# A minibinder against a Patescibacteria gluconokinase

The target is a gluconokinase, an enzyme that phosphorylates gluconate, from the Patescibacteria group. The sequence shown may be one domain of it.

Target: MSVFILFGLPGTGKTYVGKIFQKSFGFYFYDGDLDLSSELKRAIKSKSKVTDAQRGEFFAKLSQSIKNIYRTNKNLVVAQTFIKEKYRKSVLKELSDIQFVLVNTDTSIRERRLSERKENPLDMAYARKMCLNFEKPTIAHQVMVNNASGEKDIKRQIRLLLDKKSSV

Starting binder, 72 residues: MAEAFRRLLAELADSLEEGEEGELIANFKGTTVVFPTNESMYQYLKNRRADFPPEFHARIDELVAAYERAQQ

A model of the two together, with the target as the first chain:
Amino acid sequence: MSVFILFGLPGTGKTYVGKIFQKSFGFYFYDGDLDLSSELKRAIKSKSKVTDAQRGEFFAKLSQSIKNIYRTNKNLVVAQTFIKEKYRKSVLKELSDIQFVLVNTDTSIRERRLSERKENPLDMAYARKMCLNFEKPTIAHQVMVNNASGEKDIKRQIRLLLDKKSSV
Amino acid sequence: MAEAFRRLLAELADSLEEGEEGELIANFKGTTVVFPTNESMYQYLKNRRADFPPEFHARIDELVAAYERAQQ
């Protein structure tokens, strides 16, 4: 029984990694951005100010979605940036079984991936602003590296995450 | 307190290192877990108690209780 939250900056491939958890390891994959309201999506896209109240509402909704899915899916992986530490701690307080996994990608690779997106090209100034605002974790977390090594390397790293439980 | 957590992690992990910022970095069967603070070690051991061999559970419980008393 495992609940992972893949967190980190945009362009690190959290969704890509989450999809591999699903297709190769049978996890239920939940894209945390599904809980964004239309208003909040518009604010993010237009670079309007996002309030603490809006963030709090979003993460409360995300926590509820995770609880609901976990009830019927004992192997769950969630993707979400989690820029601010307070919301990482809030979700962990509500669901103590969660394991946070920081997905890292070298800056140059991340920026190239973002500039090459076809569906939703990202403003590089906005992406760099998110990088500056990303709060360093003070919670326990695992690390995955997603630098152009391909699906086989990601599978290897996931196996190590899953095998950790069997060694104790 | 920090010493007690370090000693227990050293017994539970395959390896334990200290990072440049004083964080503890444990390896459990090839998986790296980063503990930036004493609180992160406390929460991890409390929340993941069942993942560790039963012979360590009493030691985990003692450290968890000691940490909680120190927060009063």

The site centered on a target strand carrying H141, Q142 and V143, and on the loop from K136 to A140. Nearby lay S96, D97, Q99 and the helix carrying L160 to K165. The binder met this surface mainly with its strand 3 and helix 2.

Every structure and outcome here was computed, and none was measured in an assay. Each trial made one replacement in the template, the best design up to that point, and was compared with it.

## Helix 2 and the target's loops

Trial 1, N47→E, was predicted to bind far worse. Binder N47 had rested against target S96, and with glutamate the complex could not be modelled reliably. A longer, negatively charged side chain may be unwelcome so near target D97.

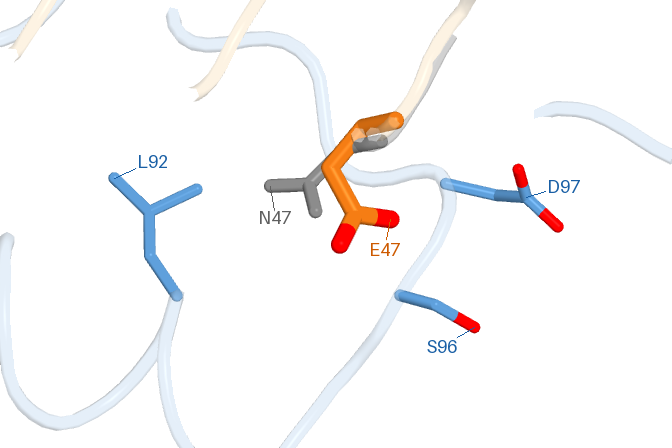
N47→E near target L92, S96 and D97, with the old side chain in gray, the new one in orange and target residues in blue. Each close-up shows one of several predicted models, with close polar atoms joined by dashes; a bond that most other predictions lack is treated as absent in the text.

Trial 2, S40→L, gave a much poorer predicted binder. The binder's small serine had sat against target I139 and A140, while the variant found no dependable placement. Leucine might seem to suit such nonpolar neighbors, but there was probably too little room for it.

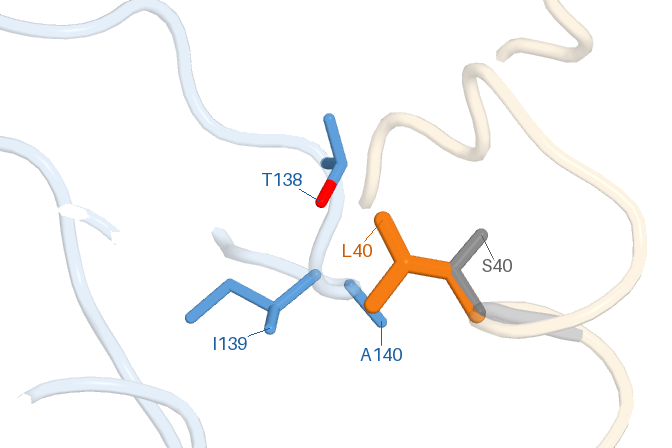
S40→L beside target T138, I139 and A140, with the variant laid onto the earlier design's pose.

In trial 3, N47→L was predicted to bind much worse. The contact with target S96 again gave way to an uncertain complex. Leucine is uncharged, so charge alone could not explain both results at this position. Asparagine's short, polar amide may fit the exposed loop better than either substitute.

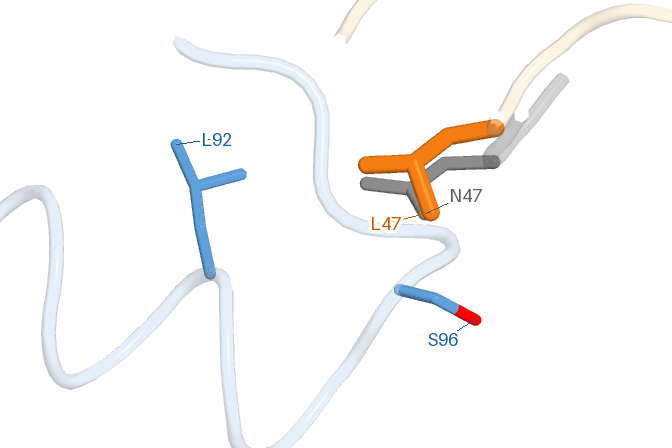
N47→L beside target L92 and S96.

Trial 4, D51→E, was a poorer predicted binder. Binder D51 had only grazed target K165, and the variant's position on the target was uncertain. The replacement kept the charge and added one methylene, which hints that length mattered, although so faint a contact explains little.

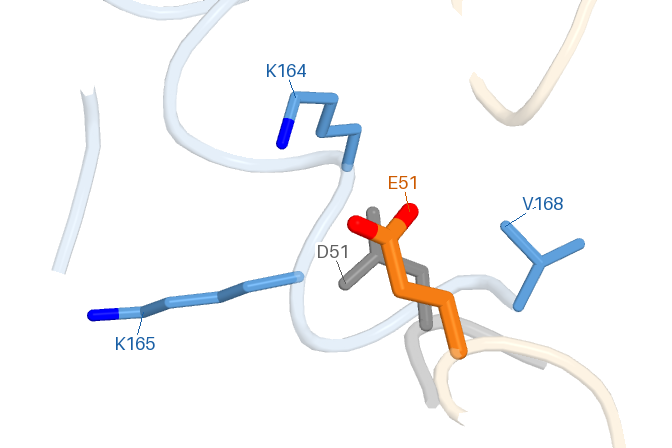
D51→E near target K164, K165 and V168.

Trial 5, N38→V, was predicted to bind better and became the template. Neither residue at this helix 2 position touched the target consistently, so contacts did not explain the gain. An effect on the binder's own conformation is one possibility.

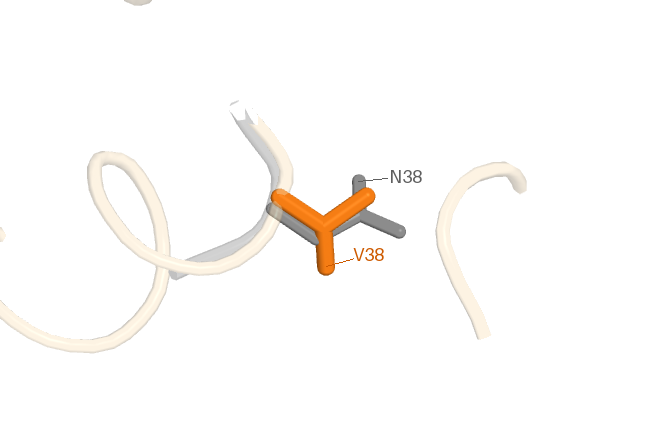
N38→V, with no target residue close enough to be drawn.

With R48→Q, trial 6 was predicted to bind worse. Binder R48 had hydrogen-bonded to the backbone of target D97 and leaned on Q99, despite the nearby positive charge of K165. Glutamine removed that like-charge pairing and still touched Q99, but lost the hydrogen bond. Arginine's reach to the backbone was apparently worth more than any repulsion cost.

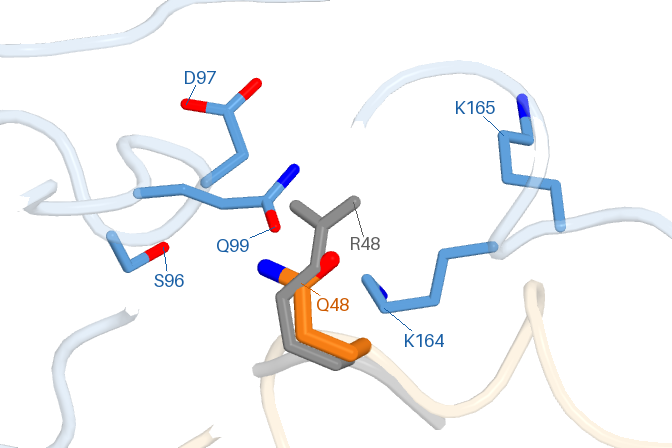
R48→Q among target S96, D97, Q99, K164 and K165.

Trial 7 made S40→R, a far poorer predicted binder. In place of serine's close fit against target I139 and A140, there was no trustworthy arrangement of the two chains. Arginine and leucine differ in chemistry but share bulk, which supports the idea of a cramped space.

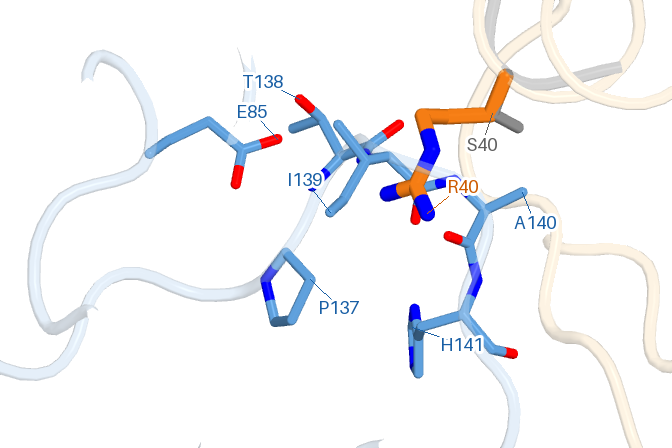
S40→R, laid onto the earlier design's pose, near target E85 and the stretch from P137 to H141.

D51→Q, in trial 8, was predicted to bind far worse. In this template binder D51 lay against target K165, whereas glutamine only brushed S167. The hydrogen bond from binder R48 to the D97 backbone also disappeared. The aspartate may have helped to position that arginine, one helical turn away.

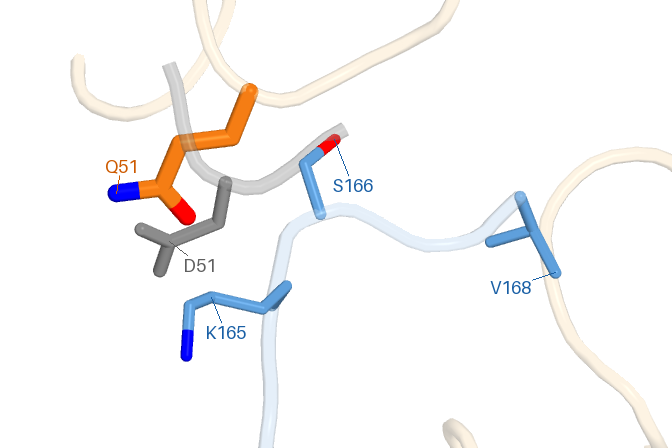
D51→Q near target K165, S166 and V168.

## Where strand 3 and helix 2 approach Q99

Trial 9, T31→K, produced a better predicted binder and joined V38 in the template. On strand 3, threonine had touched target Q142 and K164 and hydrogen-bonded to the L160 backbone. Lysine kept Q142 and reached farther, forming a hydrogen bond with Q99 and a salt bridge with D163. These polar links may have outweighed the losses, which included binder V33's contact with Q142 and binder P36's with P137.

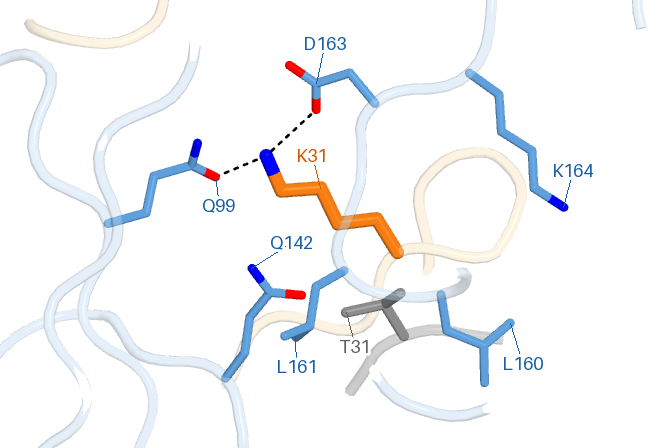
T31→K among target Q99, Q142, L160, L161, D163 and K164.

Trial 10 repeated R48→Q in the new template, and it was predicted to bind much worse. Once more the Q99 contact survived and the bond to the D97 backbone did not. Binder K31 also lost its salt bridge with target D163, and binder P36 left H141. New contacts, from binder K31 to L161, V33 to Q142 and F52 to K165, evidently did not compensate.

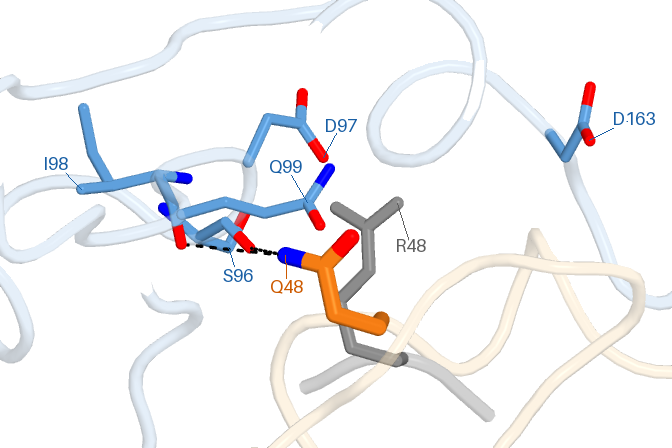
R48→Q beside target S96, D97, I98, Q99 and D163.

## Positions behind the binding face

Trial 11, D14→R, was a far poorer predicted binder. This strand 1 position had no lasting target contact before or after. Yet the salt bridges from binder E21 to target K136 and from binder K31 to D163 were lost, while binder V33 and P36 regained Q142 and P137. The charge reversal may have shifted the binder's fold or its seating.

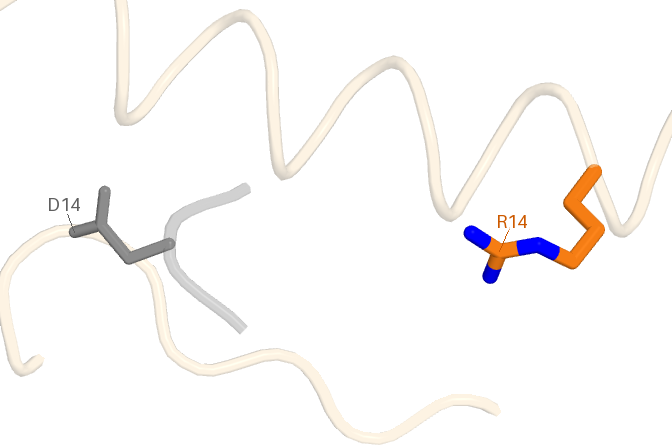
D14→R, with the old binder laid onto the new pose and no target residue close enough to be drawn.

L63→A, in trial 12, was also predicted to bind far worse. Neither side chain on helix 3 engaged the target, but binder K31 lost its links to Q99 and D163, even as binder P36 recovered P137. Trimming a leucine can leave a cavity in a small protein, so weakened internal support is a plausible cause.

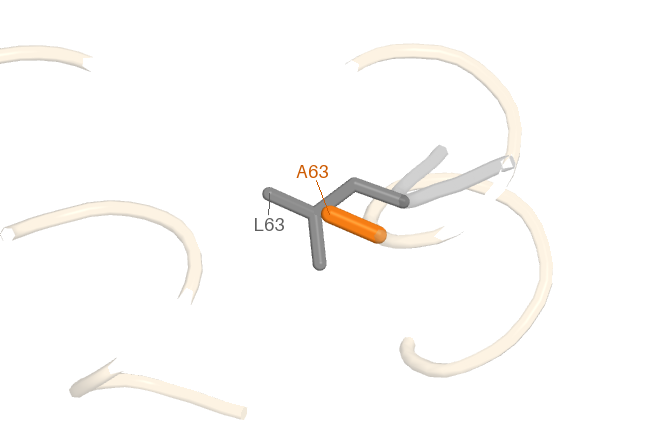
L63→A, with no target residue near enough to show.

Trial 13, A50→S, was predicted to bind better and was carried forward with V38 and K31. Neither alanine nor serine held a regular contact with the target from this helix 2 position, so the interface offered no explanation.

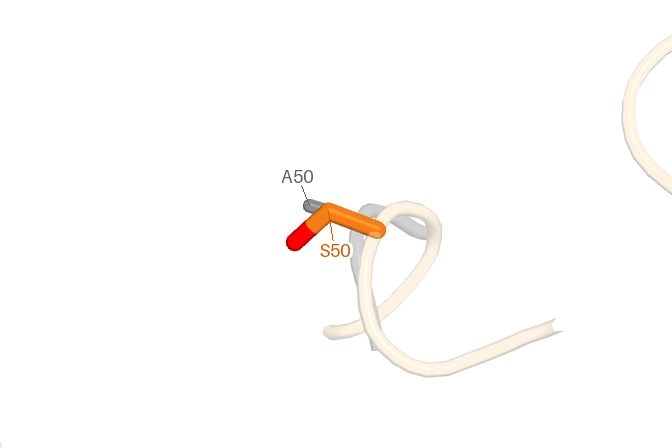
A50→S, with no target residue within drawing range.

## Along helix 2

In trial 14, D51→S gave a much poorer predicted binder. Binder D51 had now been sitting near the like charge of target D163. Serine removed that pairing, made a backbone hydrogen bond to S167 and touched V168, which binder F28 and K31 also picked up. These residues form the end of the target chain, which may be too mobile to offer a useful grip. Aspartate had outperformed a longer acid, an amide and a small alcohol, suggesting that both its length and its charge mattered.

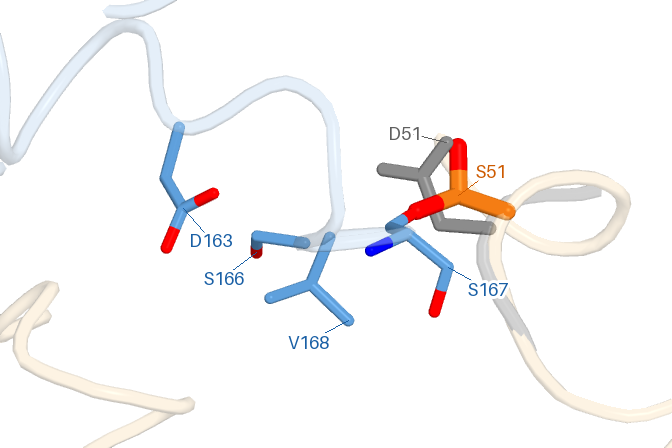
D51→S near target D163, S166, S167 and V168.

Trial 15, S40→D, was predicted to bind far worse. Serine's fit against target I139 and A140 was again replaced by an unreliable model of the complex. Even aspartate is larger than serine, and burying its charge against nonpolar residues would probably add to the cost.

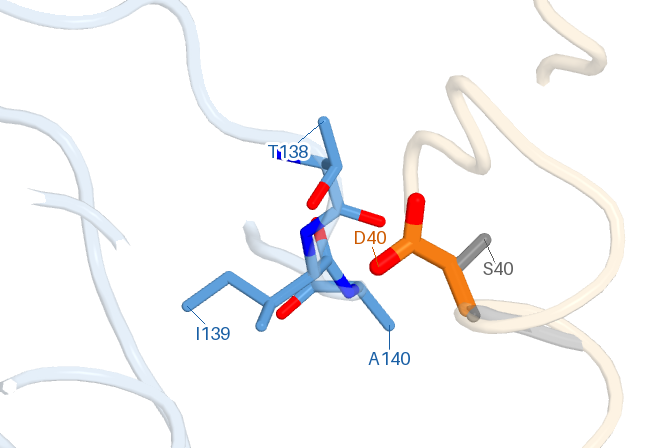
S40→D, laid onto the earlier design's pose, beside target T138, I139 and A140.

## Strand 3 and the target's strand

Trial 16 restored the starting residue with K31→T and was a far poorer predicted binder. Threonine kept target Q142 and recovered its hydrogen bond to the L160 backbone, but gave up lysine's links to Q99 and D163. Added contacts from binder E21 to K136 and V33 to Q142 did not make up the difference. The direction agreed with trial 9.

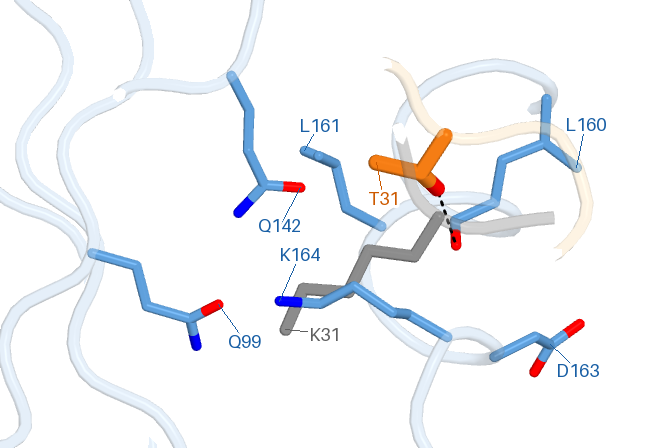
K31→T among target Q99, Q142, L160, L161, D163 and K164.

Trial 17, K31→V, was predicted to bind better and became the template. Valine also gave up the links to target Q99 and D163, but nestled among Q142, L160, L161 and K164. Binder T32 gained a backbone hydrogen bond with target V143, extending the strand pairing, while binder F28 settled against K164 and E21 against K136.

Valine resembles threonine in shape, with a methyl in place of the hydroxyl. The three residues tried here suggest that this leucine-lined patch best suits a compact, nonpolar side chain. Lysine may have offered a second route, by reaching polar groups at the rim.

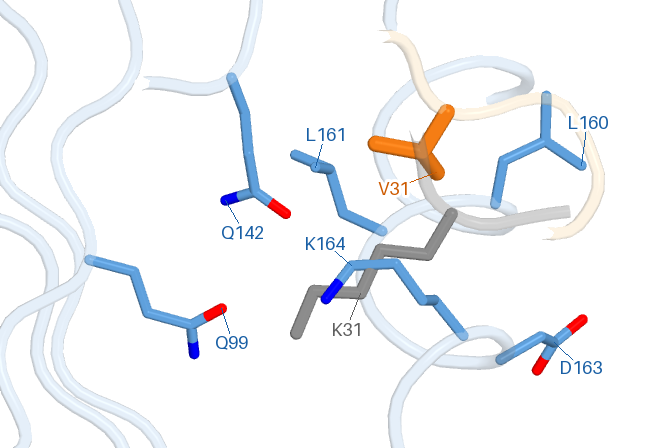
K31→V among target Q99, Q142, L160, L161, D163 and K164.

Trial 18, V34→A, was predicted to bind worse, and valine stayed. Both binder residues touched target H141 and shared a backbone hydrogen bond with it, so the contact pattern did not explain the loss. Alanine may have covered less of the histidine, and it favors a strand conformation less than valine does.

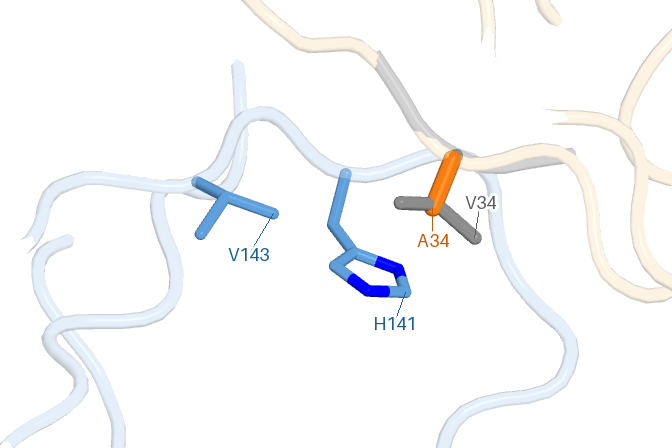
V34→A beside target H141 and V143.

## The assembled interface

The best design overall came from trial 17 and carried T31→V + N38→V + A50→S relative to the start. It was predicted to bind far better than the starting binder, and its interface was modelled with confidence.

Final binder: MAEAFRRLLAELADSLEEGEEGELIANFKGVTVVFPTVESMYQYLKNRRSDFPPEFHARIDELVAAYERAQQ

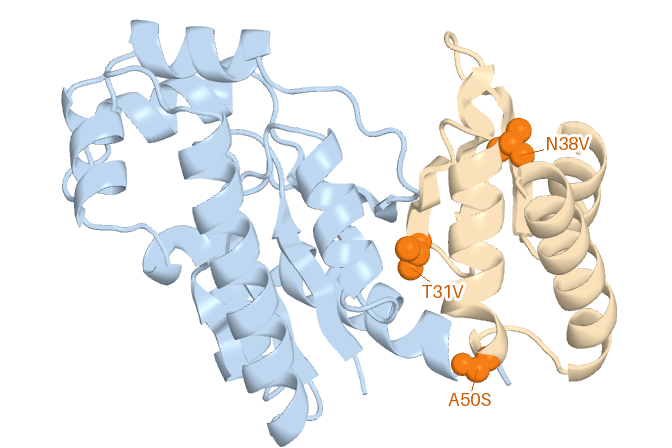
The whole final complex, with the target in pale blue, the binder in pale orange and the side chains that differ from the start as orange spheres.

## What this target asks of a binder

The predictions favor a binder strand paired with the target's strand, through backbone bonds from T32 to V143 and from V34 to H141. They favor valine at binder position 31, against target L160 and L161, and valine over alanine at 34.

On helix 2, they favor a small serine at 40 against target I139 and A140, and asparagine at 47 by S96. They also favor arginine at 48, reaching the D97 backbone, and aspartate at 51 near K165.

Other contacts in the final model went untested. Binder F35, P36 and T37 lined the target loop from P137 to A140, and binder Y44 hydrogen-bonded to K164. Binder E21 and E39 formed salt bridges with target K136 and K89.

Away from the contacts, the predictions favor binder V38 and S50, for unclear reasons, and keeping D14 and L63. They argue against bulk or charge at 40, threonine at 31, glutamine at 48, and trading the short polar residues at 47 and 51 for any of the substitutes tried.